Target: ribosomal protein L19 from a eukaryote, possibly one domain of it.

Target sequence: MVSLKLQKRLAASVLKCGRGKVWLDPNEINEISMANSRQNVRKLVKDGFIIRKPTKIHSRSRARRMKEAKRKGRHSGYGKKKGTREARLPTKILWMRRMRVLRRLLCKYRESKKIDKHMYHDMYMKVKGNVFKN

Starting binder, a minibinder: MRKEAKKLLKKYIMAFYKMLPQGRKIDDLEIVKKTTNLLIEFLKLIVDFAEKIQKGKVTKKDYDRFKRLSKRIVNESNRLYRMSQ

In silico complex, binder last:
Amino acid sequence: MVSLKLQKRLAASVLKCGRGKVWLDPNEINEISMANSRQNVRKLVKDGFIIRKPTKIHSRSRARRMKEAKRKGRHSGYGKKKGTREARLPTKILWMRRMRVLRRLLCKYRESKKIDKHMYHDMYMKVKGNVFKN
Amino acid sequence: MRKEAKKLLKKYIMAFYKMLPQGRKIDDLEIVKKTTNLLIEFLKLIVDFAEKIQKGKVTKKDYDRFKRLSKRIVNESNRLYRMSQ
Repeated sequence: MVSLKLQKRLAASVLKCGRGKVWLDPNEINEISMANSRQNVRKLVKDGFIIRKPTKIHSRSRARRMKEAKRKGRHSGYGKKKGTREARLPTKILWMRRMRVLRRLLCKYRESKKIDKHMYHDMYMKVKGNVFKN
Repeated sequence: MRKEAKKLLKKYIMAFYKMLPQGRKIDDLEIVKKTTNLLIEFLKLIVDFAEKIQKGKVTKKDYDRFKRLSKRIVNESNRLYRMSQ
């Protein structure tokens, strides 16, 4: 069982890059594990057992399309969430929909005379209340 | 009994109001779903009990059932709120 945690940290320091850019040759783990100093790690870099990965080039295509859509005045069509409908739904909108259900039920109950107009009015005003303020 | 039932009804109507979003801020979607389902259930309980009181047909069984179920809903709502904090 060989941990290369020390070697990766040392290599990141020697190569002056983040640990994510450090490549350790998986076929030479035993020899890499023997390196316990910066000088030993430099030798491994010279020998090609440890390499600084190149920086990936990121496409700007998505960023350009977003900029163009904003220039045209588009606001909500570009949501990045592709999950379930519930994962995309802001809590504010869910609250508003459910309060609308409560108000509809109150209206139904008033029409069926299960509650009187005074109880209806008090409950309706409370449910209507400050929902949109939050 | 009818007078006591009206007092109990008023108590749990106030508890229903405290569960509304103006009194509690919840940002977790699943907790909002569960809390609003409890609100809908609670409204149905309140209306059914209020109707029995209005018609003069409220019994000790109705009173005890309303009290037990309303207390359960309030306790579950409080638990969900604490989980969201």

Wherever this document speaks of binding, or of a structure, it reports what a computation predicts, not what anyone has measured.

### Round 1: Q22->W/L39->I

The model suggests that Q22->W/L39->I leaves affinity for the target lower than before, by a plain margin. In the starting design, which is the first running best, Q22 sits on the binder's first helix and only grazes the target's K126, G129 and N130. L39, on the second helix, lies against the target's W95. In the new model the binder shifts: W22 hydrogen-bonds to R98 through its backbone, and I39 rests on R98 and L102 instead of W95. P21 and V32 also lose their contact with W95, and F16 loses M123. A likely reason is that the new contacts don't repay this lost nonpolar surface. The starting design stays the running best.

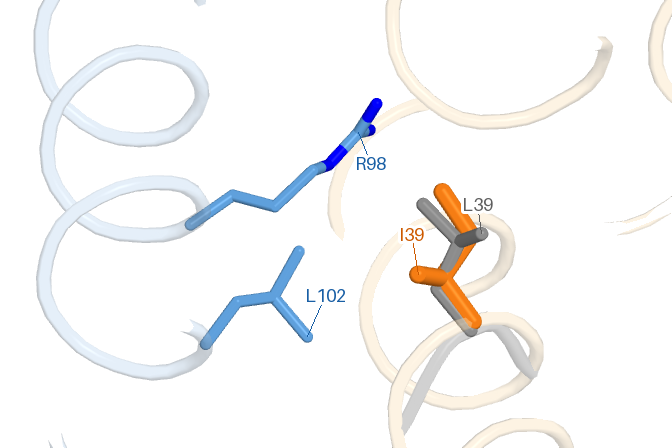
L39->I with the target's R98 and L102; the old side chain is gray, the new one orange and the target's residues blue. Dashes in these pictures mark polar contacts in a single prediction; the description keeps to bonds found in a majority of the models.

### Round 2: Q22->E/E51->K

The mutation is Q22->E/E51->K, and the predicted binding call is strongly weakened relative to the running best. Q22 has only its light touch on K126, G129 and N130 to lose. E51, near the end of the second helix, lies against the target's K114, where an acidic side chain suits a basic neighbor. K51 would set positive against positive, which may be part of the trouble. The model of the variant is too uncertain to show new contacts, and the pair can't be separated. The starting design carries forward.

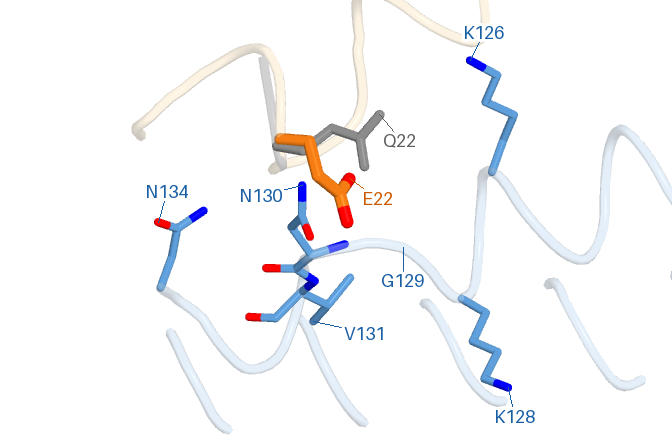
Q22->E laid onto the earlier pose, near the target's K126, G129 and N130.

### Round 3: V32->T/K33->E

Entry for V32->T/K33->E: relative to the running best, predicted binding deteriorates sharply. Both residues sit early on the second helix. V32 rests on the target's T91, L94 and W95, and K33 lies along L94. The first mutation trades a nonpolar side chain for a small polar one, and the second reverses a charge. The variant has no trustworthy modelled pose, so the contacts don't say which change matters more. The running best is unchanged.

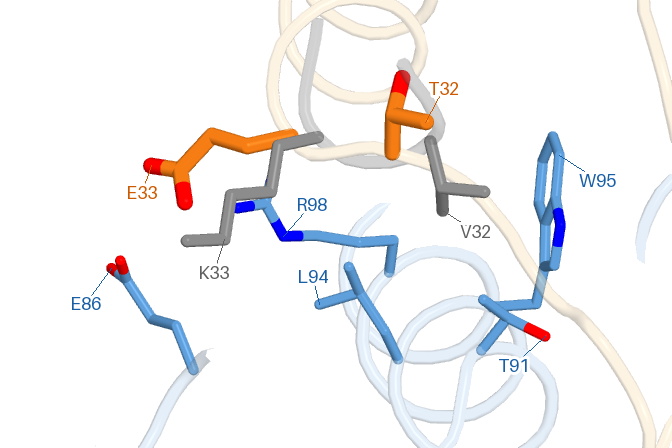
V32->T and K33->E laid onto the earlier pose, with the target's E86, T91, L94 and W95.

### Round 4: Y17->I/L29->E

I'd call Y17->I/L29->E a clear loser for binding the target, as predicted. Y17 on the first helix touches the target's M123 and K126; I17 keeps only K126. L29, at the start of the second helix, fills a nonpolar spot against P90, T91 and L94, while E29 merely skims T91 and L94. The binder shifts, and I13 picks up M119. The probable reason is a charged side chain where a greasy one was wanted, though the loss at Y17 may contribute. The starting design is kept.

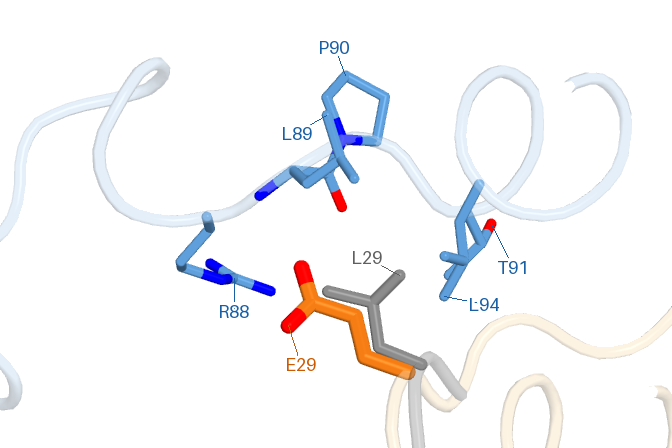
L29->E with the target's P90, T91 and L94.

### Round 5: F16->D/V32->I

F16->D/V32->I on the target: probable impairment by the model's reckoning, and a large one. F16, on the first helix, sets its aromatic ring against the target's M123. V32 on the second helix covers T91, L94 and W95, and isoleucine there is a modest, still nonpolar enlargement. Aspartate at 16 is the more drastic swap: it puts a charge beside a nonpolar methionine, which probably costs more than it gives. With no reliable pose for the variant, that remains an inference. The running best stands.

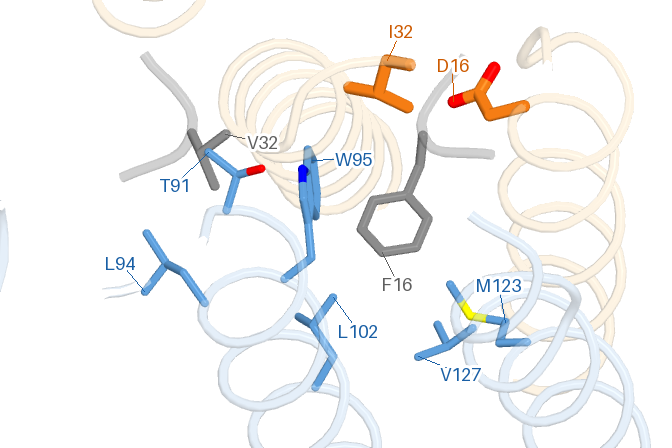
F16->D and V32->I laid onto the earlier pose, with the target's L94, W95 and M123.

### Round 6: L20->G/L29->D/K33->T

The model suggests that L20->G/L29->D/K33->T leaves affinity for the target far lower than before. L20, on the first helix, reaches the target's M99, K126 and V127. L29 and K33, on the second, both meet L94, with L29 also covering P90 and T91. Glycine has no side chain to replace leucine's contacts, and aspartate brings charge to a nonpolar patch. Either could explain the drop, and the three changes came together without a dependable pose. The starting design continues.

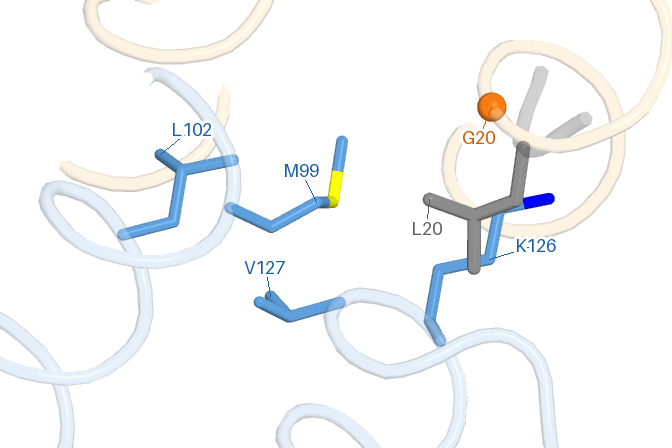
L20->G with the target's M99, K126 and V127.

### Round 7: V32->F/L43->I

The mutation is V32->F/L43->I, and the predicted binding call is weakened relative to the running best, plainly but not drastically. L43 is a central contact of the second helix, touching the target's L102, L105, L106, Y109 and M123. I43 keeps only L102 and Y109. F32 trades T91 and W95 for R98 while holding L94. As the binder shifts, P21 and T36 leave W95, and N37 loses its hydrogen bond to R98; L39 gains R98 and I40 gains L105. The thinner cover around position 43 probably hurts, but F32 may share the blame. No change is carried forward.

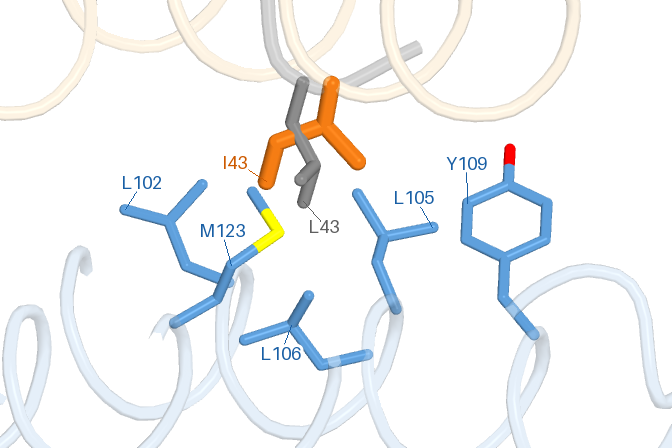
L43->I with the target's L102, L105, L106, Y109 and M123.

### Round 8: K44->P/I46->E/E51->G

Entry for K44->P/I46->E/E51->G: relative to the running best, predicted binding deteriorates severely. All three residues are on the second helix. K44 just reaches the target's Y109, I46 lightly meets M119 and M123, and E51 lies against K114. Proline commonly disrupts a helix, so K44->P may upset more than its own small contact. The other two swaps add a charge near methionines and remove one beside a lysine. The variant's placement is unclear, so the damage can't be divided among them. The starting design remains in place.

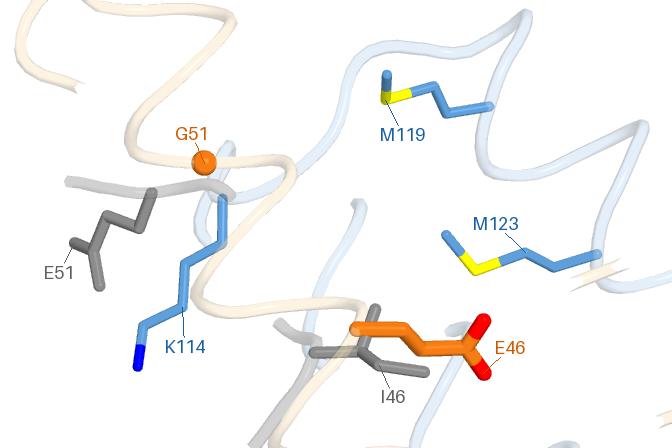
I46->E and E51->G with the target's K114, M119 and M123.

### Round 9: I13->W/V32->Y/V47->F

I'd call I13->W/V32->Y/V47->F a heavy loser for binding the target, on the model's evidence. Each change installs a larger aromatic side chain. I13, on the first helix, has only a faint contact with the target's M119. On the second helix, V32 covers T91, L94 and W95, and V47 fits against Y109, K114 and I115. The added bulk may crowd a surface that the smaller side chains already fill, but the uncertain pose can't confirm it or single out one position. The running best doesn't move.

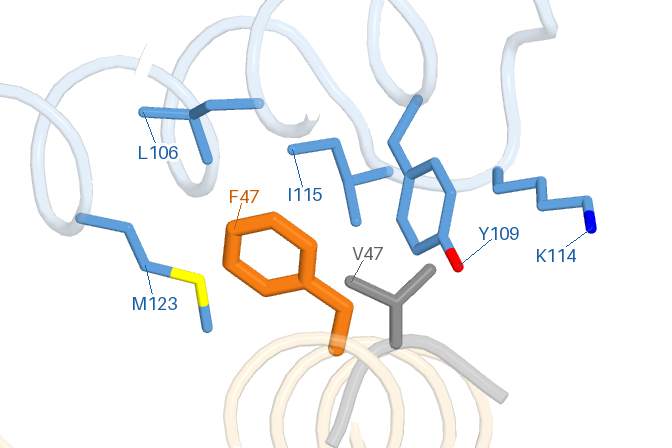
V47->F with the target's Y109, K114 and I115.

### Round 10: Q22->W/E30->M

Q22->W/E30->M on the target: probable impairment in the prediction, of plain size. W22 again offers a backbone hydrogen bond to the target's R98 in place of Q22's faint contacts with K126, G129 and N130. E30, on the second helix, has no steady target contact, and neither does M30. Around them the binder shifts: P21, V32 and T36 all leave W95, though R24 reaches it and V32 and T35 gain hydrogen bonds to R98. The lost cover on W95 probably outweighs those gains. The starting design is retained.

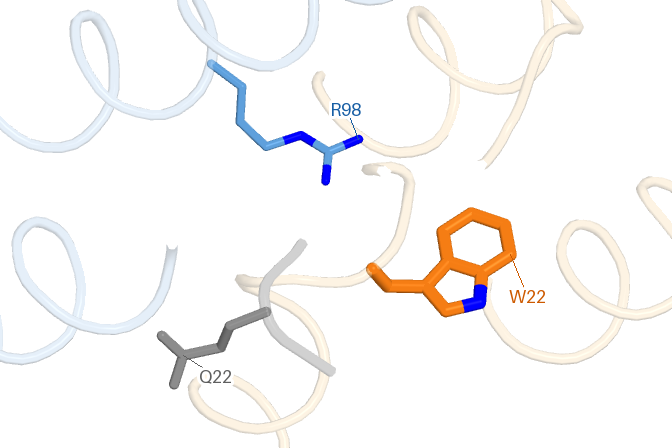
Q22->W with the target's R98.

### Round 11: L20->A/D27->A

The model suggests that L20->A/D27->A leaves affinity for the target much lower than before. L20 is the first-helix leucine that rests on the target's M99, K126 and V127. D27, in the loop between the helices, only brushes T91. Alanine at 20 is nonpolar but short, so it probably can't fill the same space. D27->A came along with it, and the variant's pose is unsettled, so L20->A is the stronger suspect rather than a proven cause. Nothing replaces the running best.

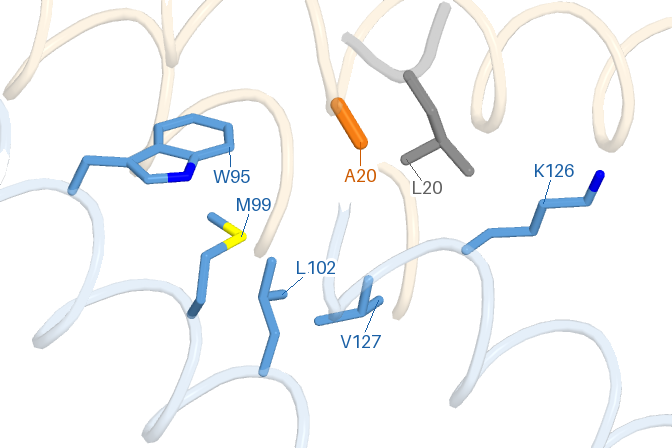
L20->A with the target's M99, K126 and V127.

### Round 12: I13->F/Y17->E/L39->V

The mutation is I13->F/Y17->E/L39->V, and the predicted binding call is strongly weakened relative to the running best. On the first helix, I13 lightly meets the target's M119 and Y17 lies over M123 and K126. On the second, L39 rests on W95. Glutamate could attract K126, but it gives up the aromatic ring that tyrosine lays on M123, a plausible cost. Valine is also smaller than leucine at 39. No firm pose emerges to rank these losses, and the starting design goes on.

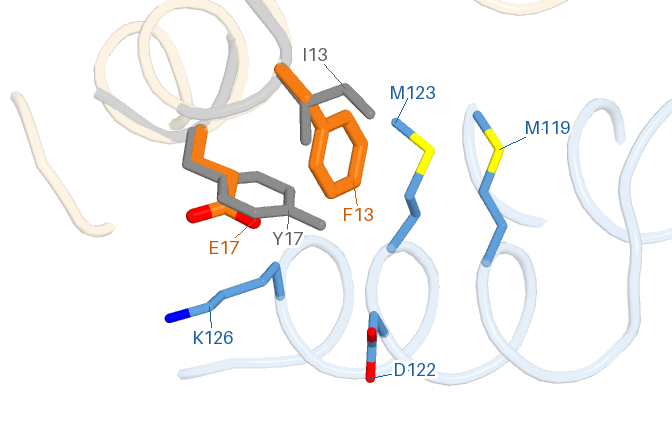
I13->F and Y17->E laid onto the earlier pose, with the target's M119, M123 and K126.

### Round 13: F16->N/D28->F/I40->L

Entry for F16->N/D28->F/I40->L: relative to the running best, predicted binding deteriorates by a wide margin. F16 covers the target's M123 from the first helix. D28, in the loop, scarcely meets T91, and I40 on the second helix sits against V101 and L102. I40->L keeps a nonpolar side chain of similar size, whereas F16->N swaps an aromatic ring for a small polar group. That swap is the likelier source of harm, but the unresolved pose leaves D28->F open too. The running best holds.

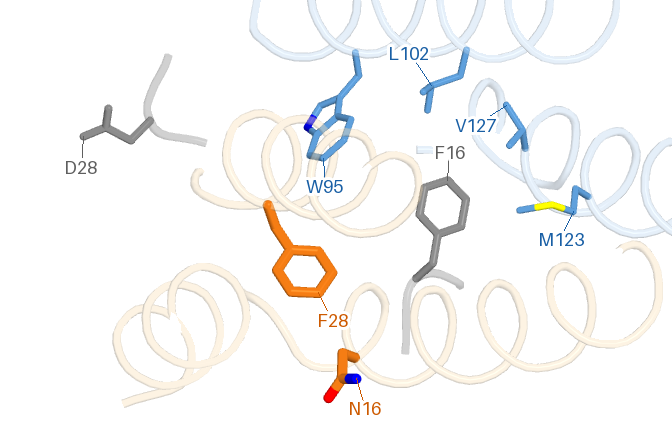
F16->N and D28->F laid onto the earlier pose, with the target's W95 and M123.

### Round 14: F16->R/Y17->R

I'd call F16->R/Y17->R a decided loser for binding the target, as modelled. The two neighbors on the first helix both meet the target's M123, and Y17 also touches K126. The double swap removes both aromatic rings and puts two positive charges near that lysine. Loss of the rings probably explains much of the drop, but the variant's contacts are not predicted with confidence and neither arginine was tried alone. The starting design stays.

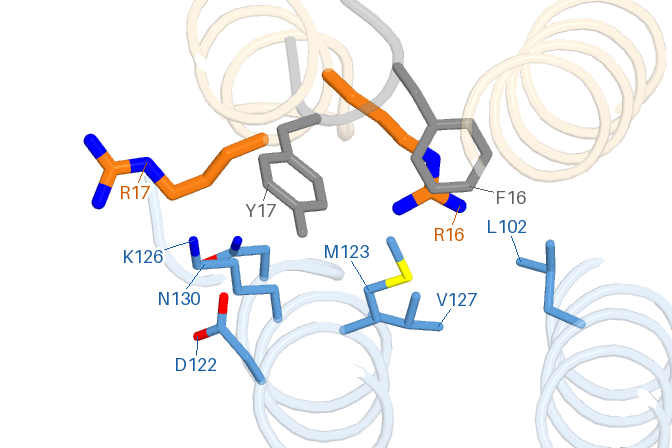
F16->R and Y17->R with the target's M123 and K126.

### Round 15: V32->I/L43->A/K44->P

V32->I/L43->A/K44->P on the target: probable impairment, predicted to be large. All three sit on the second helix. V32 covers the target's T91, L94 and W95; L43 spans L102, L105, L106, Y109 and M123; K44 only grazes Y109. Alanine is too short to match leucine's broad nonpolar contact, a likely cost, while proline may disturb the helix itself. The lack of a clear pose keeps those two effects tangled. The starting design is still the one to build on.

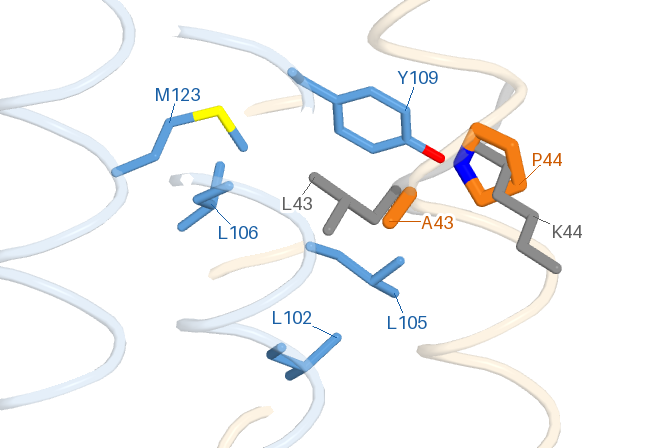
L43->A and K44->P laid onto the earlier pose, with the target's L102, L105, L106, Y109 and M123.

### Round 16: I13->R/Q54->E

The model suggests that I13->R/Q54->E leaves affinity for the target higher than before, by a plain margin. I13 on the first helix had only a slight contact with the target's M119. R13 lies firmly against M119 and forms a salt bridge with D122, an opposite-charge pairing that probably helps. At the far end of the second helix, Q54 had faint contacts with K113, K114 and I115, while E54 sits near D116, a like charge that looks unhelpful. The binder shifts slightly, with R24 taking over W95 from P21. Both mutations carry forward in the new running best.

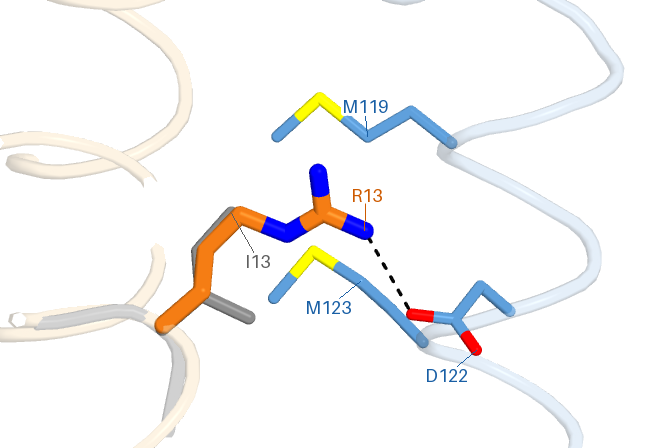
I13->R with the target's M119, D122 and M123.

### Round 17: M14->Q/V32->T/E54->Q

The mutation is M14->Q/V32->T/E54->Q, and the predicted binding call is improved relative to the running best, again plainly. Position 14, on the first helix, has no steady target contact before or after. On the second helix, V32 touches T91 and L94, and T32 keeps only L94. E54 returns to glutamine, which leaves the like charge of D116 behind and hydrogen-bonds to the backbone of the target's K113. That exchange is a reasonable explanation, though the three changes aren't separated. All three join the running best.

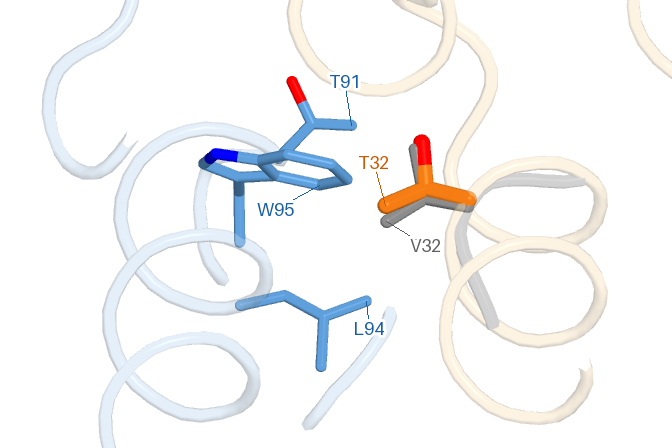
V32->T with the target's T91, L94 and W95.

### Round 18: R13->M/Q54->K

Entry for R13->M/Q54->K: relative to the running best, predicted binding deteriorates sharply. M13 still lies on the target's M119 and adds M123, but it can't keep R13's salt bridge with D122. K54 retains the hydrogen bond to K113's backbone. The binder shifts: P21 gains W95 and M99, and T32 gains W95, while L20 loses N130 and R24 loses both W95 and N130. The missing charge pair is the likeliest reason, with K54's share unknown. The mutations are dropped.

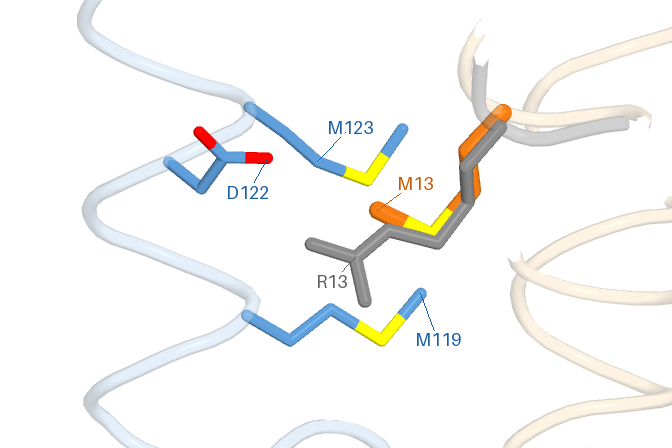
R13->M with the target's M119, D122 and M123.

The overall best is the design from round 17, predicted to bind far better than the start. It differs by I13->R, M14->Q and V32->T; position 54 is glutamine, as it was at first.

Final binder: MRKEAKKLLKKYRQAFYKMLPQGRKIDDLEITKKTTNLLIEFLKLIVDFAEKIQKGKVTKKDYDRFKRLSKRIVNESNRLYRMSQ

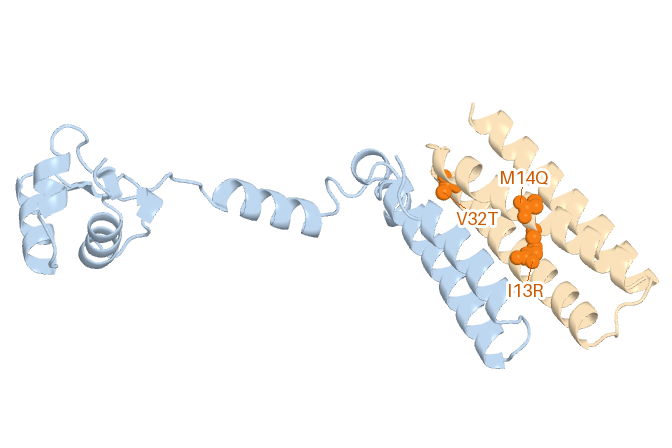
The whole final complex, with the target pale blue, the binder pale orange and the side chains that differ from the start shown as orange spheres.

### What this target wants from a binder

The predictions favor a two-helix binder that covers the target's nonpolar surface and answers its charges at the edges. On the first helix, they favor aromatic rings at F16 and Y17 against M123, and a full-length leucine at L20 against M99 and V127. Every replacement tried at these three positions fell far behind, though always with company.

On the second helix, L29 and L43 look best left as leucine: one meets T91 and L94, the other the L102 to Y109 stretch and M123. Acids at 29 and smaller or reshaped side chains at 43 all came in losing combinations. L39 and I40 add nonpolar cover on W95, V101 and L102. Position 32 is more tolerant: threonine appears in one losing pair and in the best design, while isoleucine, phenylalanine and tyrosine appear only in losing sets.

For charge, the predictions favor arginine at 13, facing D122, and an acid at 51, facing K114. At 54, glutamine is the choice in the best design; glutamate sits near D116, and lysine was tried only alongside the loss of R13. What to avoid, on this evidence, is charge in the nonpolar center, proline at 44, and tryptophan at 22, which twice accompanied lost contact with W95. Because nearly every lesson comes from combined mutations, single changes at 13, 32 and 54 would be the most informative next tests.